The target is a metalloprotease. Both chains are numbered sequentially, without an antibody numbering scheme.

Target sequence: MGVRVRTAVTPNGWWGAYDHRRRLITLRPGLGPIQLKCTLMHELGHAHYGHTGVTGKQEALANRWAAYRLIDFEDMLEVASVEQSSTGVAAALEVMPDVLETYLQLLTRAQLGALRSAALSRVA

Starting nanobody sequence: DVQLVESGGGLVQPGGSLRLSCAASGRVSSRTTFGWFRQAPGKAREFVVAILIGGAINDAVSLEGRFTISRDNAKNTVYLQINSLRPEDTAVYYCASTRQLDVEPLIREGGWDYWGQGTLVTVSS

Predicted starting complex, target first:
């Protein structure tokens, strides 16, 4: 991918920023491990698509790209069989809650059915 | 646990290029961060470059971009391409891995969990 990453002050205090001209991701100092992981993958999403601006569409594409790479479906199944709440699931998957929300919106009906079955087997 | 085995070291002339390999095995995943360090005779082990989750790269500015890391997930192998070799690049080169994602600790030895045995690169006139 050829994308470099640095820790430094970001524009407007943003958690991360991507400069396509330089192929450079800048991450704000002091992010927690989960915040850093999710922010890094989001900015890598901008790099993947070659984004040079900031639009709602570009942000949505970067979020979608990151969610698929941050969450493995087999891990999701395992966690769903143990955790009852979305907050608990996000914590167990070590992702920000909005990443989990994005991921769930992208699943097929078959995958959602498998998750429902995993959750019911825990209770039964 | 992770096992790392470096190869590709050898004798090379100034201005030449060399590609080192690091074969990784054990509990390795796409989330594993890999890096390269080097240790010249009589000196401390020095950070060279790291490749993080998603392929993001953190490299030592002092090395002027002459060192390029890449990884092949299918082969669980990490590479170090060294270009424009100089006599001061003579060192034992070590591959390392960690699941730690924080960028700042990666420049220090203590930021890494597993190490290879090293491969010697000698640059001679």
């Amino acid at each position: 991918m050829g994308v470099r990453v640095r820790t430094a002050v970001t524009p407007n205090g943003w958690w991360g920023a991507y400069d396509h001209r330089r192929r450079l991701i800048t991450l704000r100092p002091g992010l927690g491990p989960i915040q850093l992981k999710c922010t890094l993958m989001h900015e890598l999403g901008h790099a993947h698509y070659g984004h040079t601006g900031v639009t709602g569409k570009q942000e949505a594409l970067a979020n979608r790209w990151a969610a698929y790479r941050l969450i493995d479906f087999e891990d999701m199944l395992e966690v769903a069989s143990v955790e009852q709440s979305s907050t608990g699931v996000a914590a167990a998957l070590e992702v920000m809650p909005d990443v989990l929300e994005t991921y769930l919106q992208l699943l097929t009906r078959a995958q959602l059915g498998a998750l429902r079955s995993a959750a019911l087997s825990r209770v039964a | 646990d992770v096992q790392l085995v470096e190869s590709g070291g050898g004798l090379v002339q100034p201005g030449g290029s060399l590609r080192l390999s690091c074969a990784a095995s054990g509990r390795v995943s796409s989330r594993t961060t890999f890096g390269w360090f080097r240790q010249a005779p009589g000196k401390a082990r020095e950070f060279v470059v790291a490749i993080l989750i998603g392929g993001a790269i953190n490299d030592a500015v002092s090395l002027e971009g002459r060192f390029t890391i890449s990884r092949d997930n299918a082969k669980n192998t990490v590479y170090l391409q060294i270009n424009s070799l100089r006599p001061e690049d003579t060192a034992v080169y070590y591959c390392a891995s960690t699941r730690q994602l924080d960028v700042e600790p990666l420049i220090r030895e203590g930021g890494w969990d597993y190490w290879g045995q090293g491969t010697l690169v000698t640059v001679s006139s």

All structures and changes in binding described here are computed by a model, not measured.

## I53L, I57T and N58H

Carrying I53L, I57T and N58H in CDR2, the binder is predicted to bind far more readily than the starting design. Leu53 keeps isoleucine's contact with target Met41, and Thr57 keeps the main-chain hydrogen bonds to Val3 and Val5 of a target strand. Where Asn58 only grazed Val5, His58 hydrogen-bonds to its backbone. Elsewhere, binder Asp102 gains target Leu36, while binder Ala56 loses Leu44 and Asp59 its salt bridge to Arg4. Firmer strand pairing may explain the gain, though no substitution is isolated. All three are carried forward.

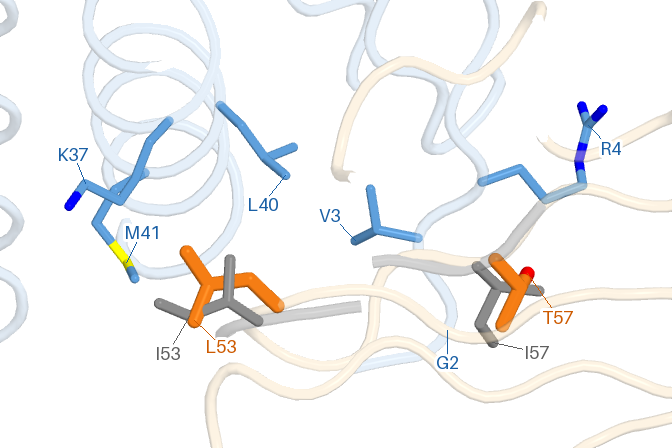
I53L and I57T beside target Val3, Arg4 and Met41, with old side chains gray, new ones orange and target residues blue. Dashes in these pictures mark polar contacts in a single prediction; a bond that most other predictions lack is treated as absent in the text.

## R31G, L52M and L53T

After R31G, L52M and L53T, predicted affinity is far lower, and the mutant is discarded. Binder Arg31, in CDR1, lay near target Lys37 and hydrogen-bonded to the Leu70 backbone, while Leu52 and Leu53 rested on target Val5 and Met41. The mutant cannot be placed reliably, so its contacts are unknown. A smaller, polar threonine may cover Met41 poorly.

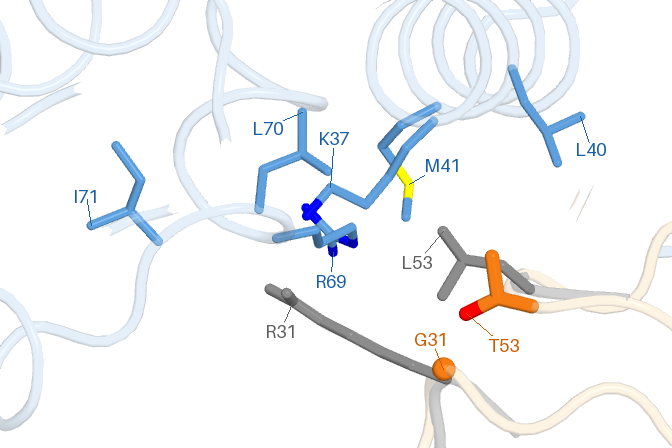
L53T and R31G, overlaid on the earlier design's pose, near target Lys37, Met41 and Leu70.

## D102A

With D102A in CDR3, predicted binding comes out about equal to the best design so far. Asp102 lay against target Leu36, which alanine scarcely reaches. Neither that contact nor the negative charge seems essential. Aspartate stays.

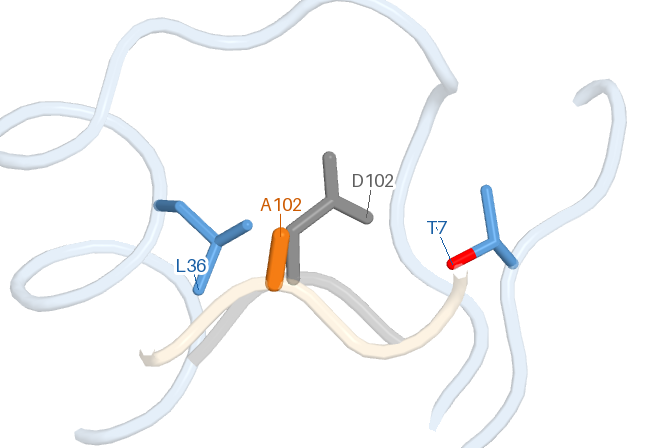
D102A beside target Thr7 and Leu36.

## L52W and T57H

Swapping in L52W and T57H gives a far weaker predicted binder, and neither is kept. Binder Leu52 covered target Val5, and Thr57 paired with the Val3 and Val5 backbone. No dependable binding mode emerges, but the larger aromatic rings may crowd the strand pairing.

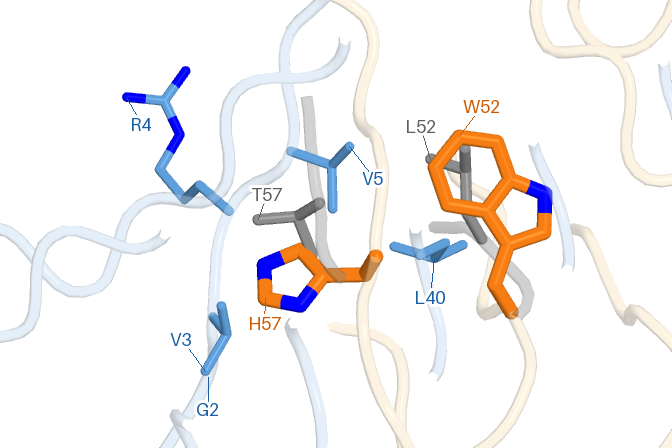
T57H and L52W near target Val3, Val5 and Leu40.

## E104G

Evaluated alone, E104G in CDR3 hurts predicted binding and is rejected. Glu104 only brushed target Thr7, and glycine makes no lasting contact. So faint a contact hardly explains the loss; glycine may instead make the loop too flexible.

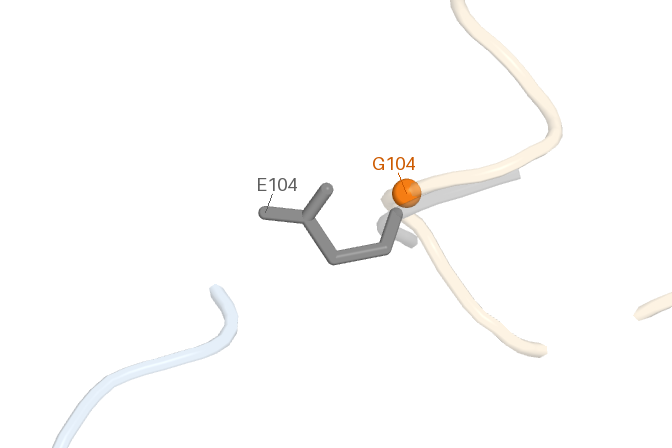
E104G, with no target residue close enough to be drawn.

## L52I and D102N

Against the target, the L52I and D102N mutant is predicted to perform far worse than the best design so far. Ile52 keeps leucine's contact with target Val5 and adds Leu40, while Asn102 meets Leu36 as aspartate did. These contacts do not explain the decline. Since position 102 tolerated alanine, branching near the backbone at 52 is a possible, unproven cause. Both substitutions are dropped.

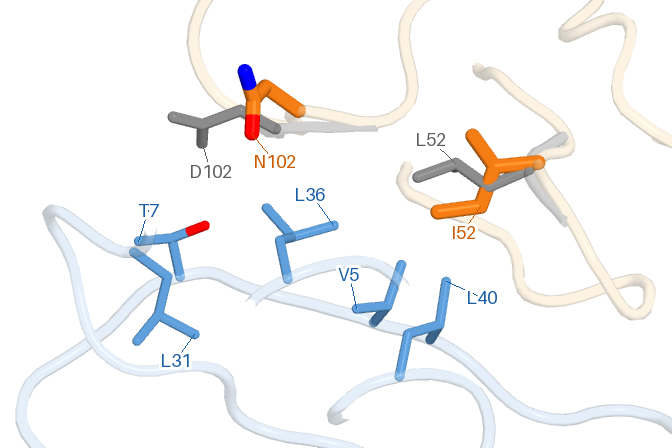
D102N and L52I near target Val5, Leu36 and Leu40.

## H58Y, L101F and V103P

Bearing H58Y, L101F and V103P, the binder is expected to bind far less readily, and none is retained. Binder His58 hydrogen-bonded to the target's Val5 backbone, while Leu101 and Val103 in CDR3 lay against Lys37 and Val5. The new arrangement is uncertain. Bulkier rings could disturb these contacts, or proline could distort the loop.

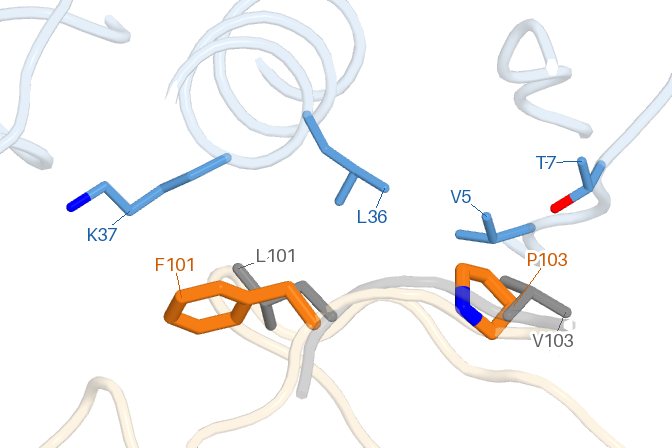
L101F and V103P near target Val5, Leu36 and Lys37.

## R31S

After R31S, modelled affinity is higher. Binder Arg31 hydrogen-bonded to the target's Leu70 backbone but held its positive charge near Lys37, whereas serine has no persistent contact. Relief of charge repulsion probably outweighs the lost bond. This also suggests that losing arginine was not, by itself, the trouble with the R31G triple mutant. Ser31 is carried forward.

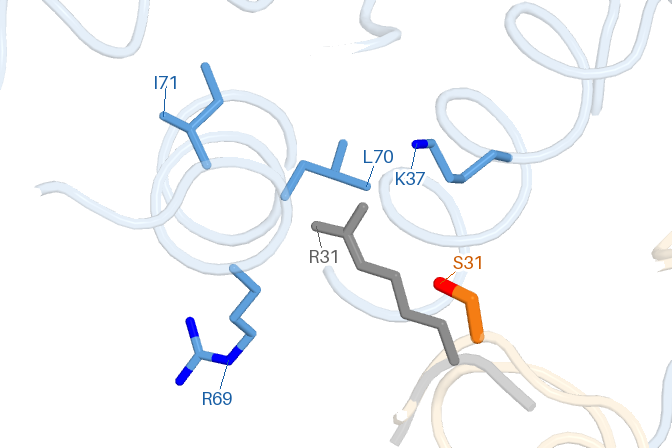
R31S near target Lys37, Arg69 and Leu70.

## G55V, P105L and I107V

With G55V, P105L and I107V, predicted binding comes out far weaker than for the best design so far, which stands. Gly55 in CDR2 only skimmed target Val3, and neither Pro105 nor Ile107 in CDR3 held a stable contact. With no trustworthy complex for the mutant, contacts offer no explanation, although residues away from the target can still shape a binding loop.

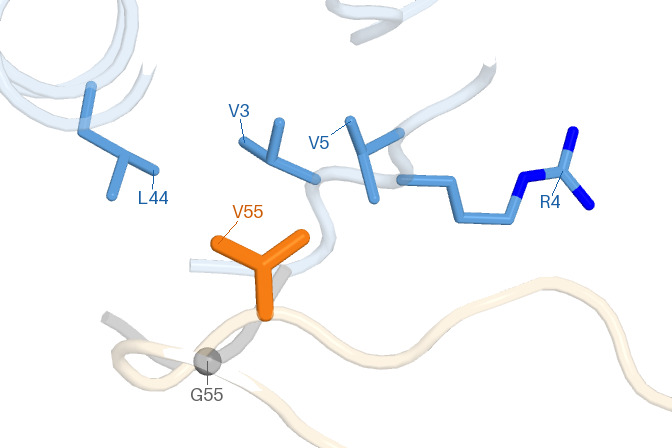
G55V near target Val3, Val5 and Leu44.

## L53G, A56G and V103L

Introducing L53G, A56G and V103L leaves a far weaker predicted binder, which is set aside. Binder Leu53 spanned Lys37, Leu40 and Met41 on a target helix, while Ala56 and Val103 both met Val5. The mutant's position is unresolved. The glycines remove nonpolar surface and loosen CDR2, a plausible cause, though Leu103 may contribute.

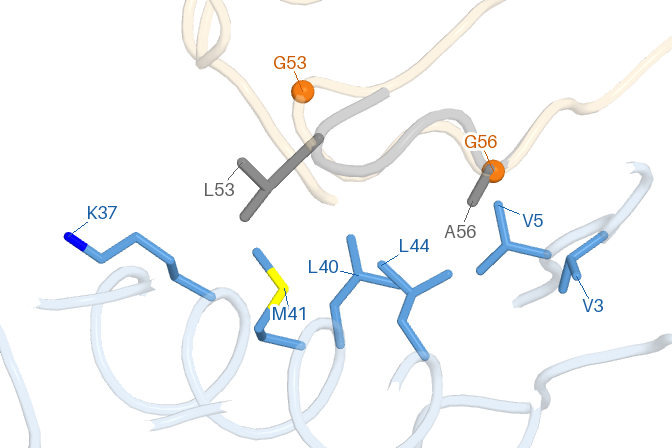
L53G and A56G, overlaid on the earlier design's pose, near target Val5, Leu40 and Met41.

## G54E, G55V and P105L

Evaluated together, G54E, G55V and P105L help predicted binding, and all are adopted. Binder Gly54 hardly reached target Leu44, but Glu54 forms a salt bridge with Arg69. Val55 sits against Leu44, where glycine had only skimmed Val3, and position 105 still has no settled contact. Binder Leu52 gains Leu40, Leu53 trades Lys37 for Leu44, and Val103 leaves Val5.

G55V and P105L also appeared in the much weaker mutant containing I107V. The reversal therefore comes from adding Glu54, keeping Ile107, or both, with charge pairing a reasonable explanation.

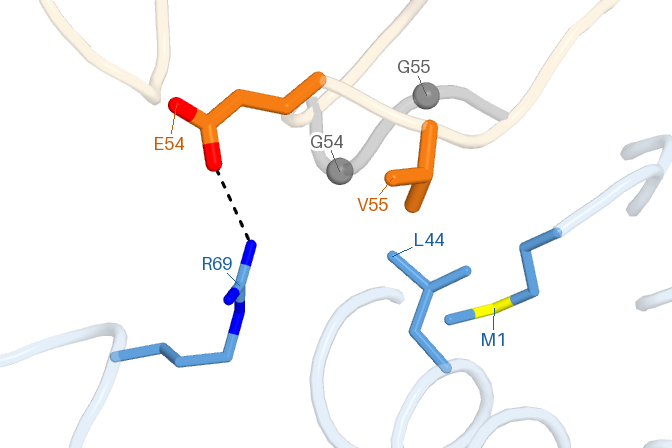
G55V and G54E near target Met1, Leu44 and Arg69.

## L53I, T57I and D102S

The L53I, T57I and D102S mutant is predicted to perform far worse than the best design so far and goes no further. Binder Leu53 covered target Leu40, Met41 and Leu44, Thr57 paired with the strand, and Asp102 met Leu36. No reliable complex shows what replaces these contacts. Given the earlier tolerance of Ala102, the restored starting isoleucines are likelier causes, perhaps fitting the remodelled CDR2 poorly.

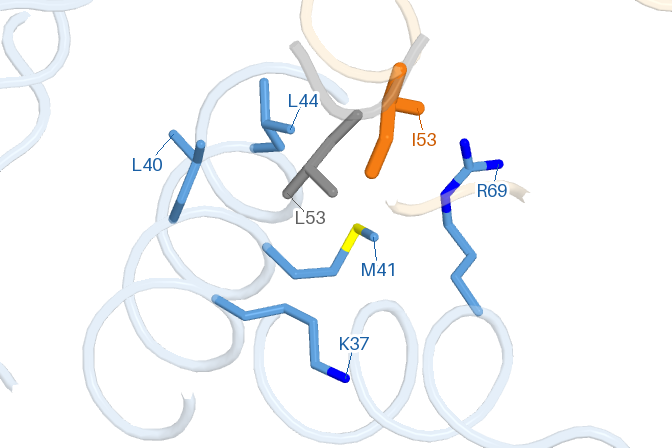
L53I, overlaid on the earlier design's pose, near target Leu40, Met41 and Leu44.

## T57G and D102Y

Carrying T57G and D102Y, the binder is predicted to bind far less readily, and both are rejected. Gly57 keeps threonine's main-chain bond to target Val3 but loses the one to Val5, and binder Leu52 and Ala56 also leave Val5. Tyr102 still meets target Leu36 and adds a hydrogen bond to the Leu31 backbone, while binder Val103 regains Val5 and Glu104 bonds to Thr7. These CDR3 gains apparently cannot offset a looser hold on the strand, plausibly due to glycine's flexibility.

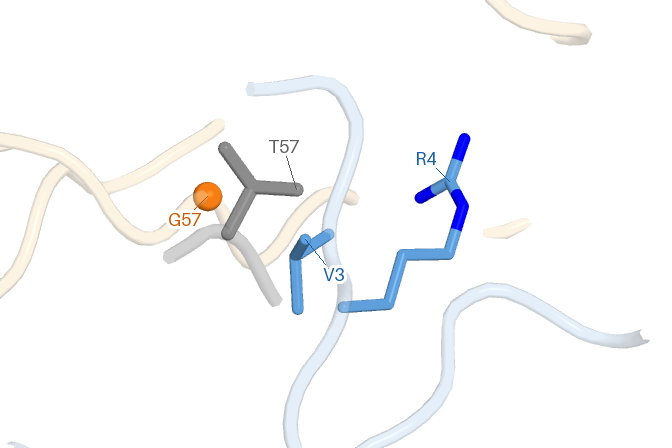
T57G beside target Val3 and Arg4.

## S31M and V55H

After S31M and V55H, computed affinity is higher, and both are carried forward. Binder Ser31 had only a marginal contact with target Lys37, whereas Met31 lies against Met41 and Leu70, offering a long nonpolar chain without arginine's charge. His55 keeps valine's contact with Leu44 and extends to Met1 in a target loop. Binder Thr57 also gains a further hydrogen bond to the Val3 backbone. Wider nonpolar coverage probably helps, though the credit cannot be divided.

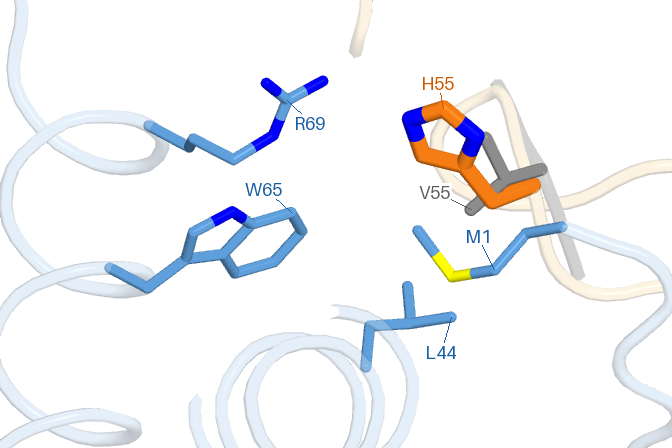
V55H near target Met1, Leu44, Trp65 and Arg69.

## H55F and E104S

With H55F and E104S, predicted binding comes out about equal to the best design so far, which is retained. Phe55 keeps histidine's contact with target Met1 but loses Leu44, and Ser104 gives up the contact that Glu104 now makes with Thr7. Unless their effects cancel, both positions allow some variation. The earlier cost of Gly104 may thus reflect flexibility more than lost charge.

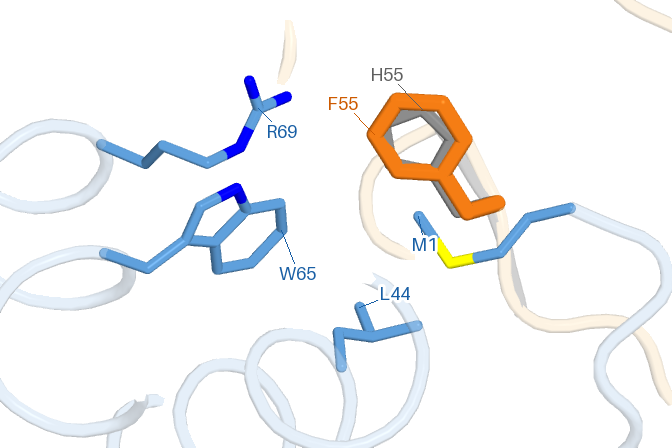
H55F near target Met1, Leu44, Trp65 and Arg69.

## What the predictions favor

The best design overall is the mutant that introduced S31M and V55H. It differs from the start by R31M, I53L, G54E, G55H, I57T, N58H and P105L, and is predicted to bind far better, through a confidently modelled interface.

Final nanobody sequence: DVQLVESGGGLVQPGGSLRLSCAASGRVSSMTTFGWFRQAPGKAREFVVAILLEHATHDAVSLEGRFTISRDNAKNTVYLQINSLRPEDTAVYYCASTRQLDVELLIREGGWDYWGQGTLVTVSS

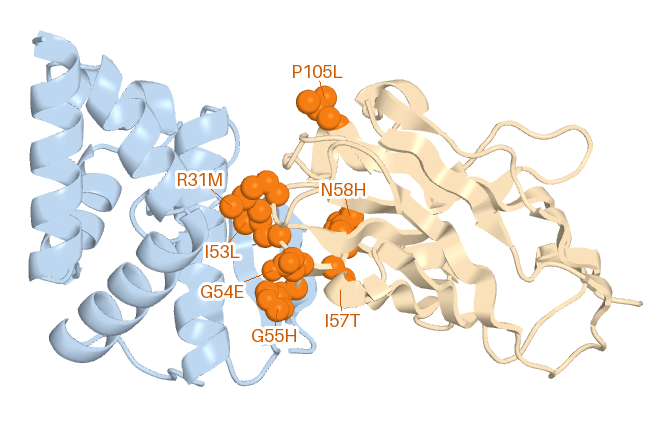
The whole final complex, with the target pale blue, the binder pale orange and side chains that differ from the start as orange spheres.

The predictions favor a CDR2 that pairs with the target's strand while covering the neighboring helix. Binder Thr57 and His58 hydrogen-bond to the backbone of the Val3 to Val5 stretch. Nonpolar Leu52, Leu53 and Ala56 together cover target Val5, Leu40, Met41 and Leu44. Around this core, the favored choices are an acidic residue at 54 facing Arg69, a ring at 55 reaching Met1, and an uncharged side chain at 31, with methionine reaching Met41 and Leu70.

In CDR3, Leu101 rests on target Leu36 and Lys37, and Val103 on Arg6. Positions 102 and 104 appear less demanding, accepting alanine and serine respectively.

The clearest things to avoid, each shown by a single substitution, are arginine at binder position 31 near target Lys37 and glycine at 104. Every mutant that replaces Leu52, Leu53 or Thr57 also has much weaker predicted binding, although always alongside other changes. The predictions therefore favor preserving these residues, and extra contacts elsewhere do not appear to compensate for loosening the strand pairing.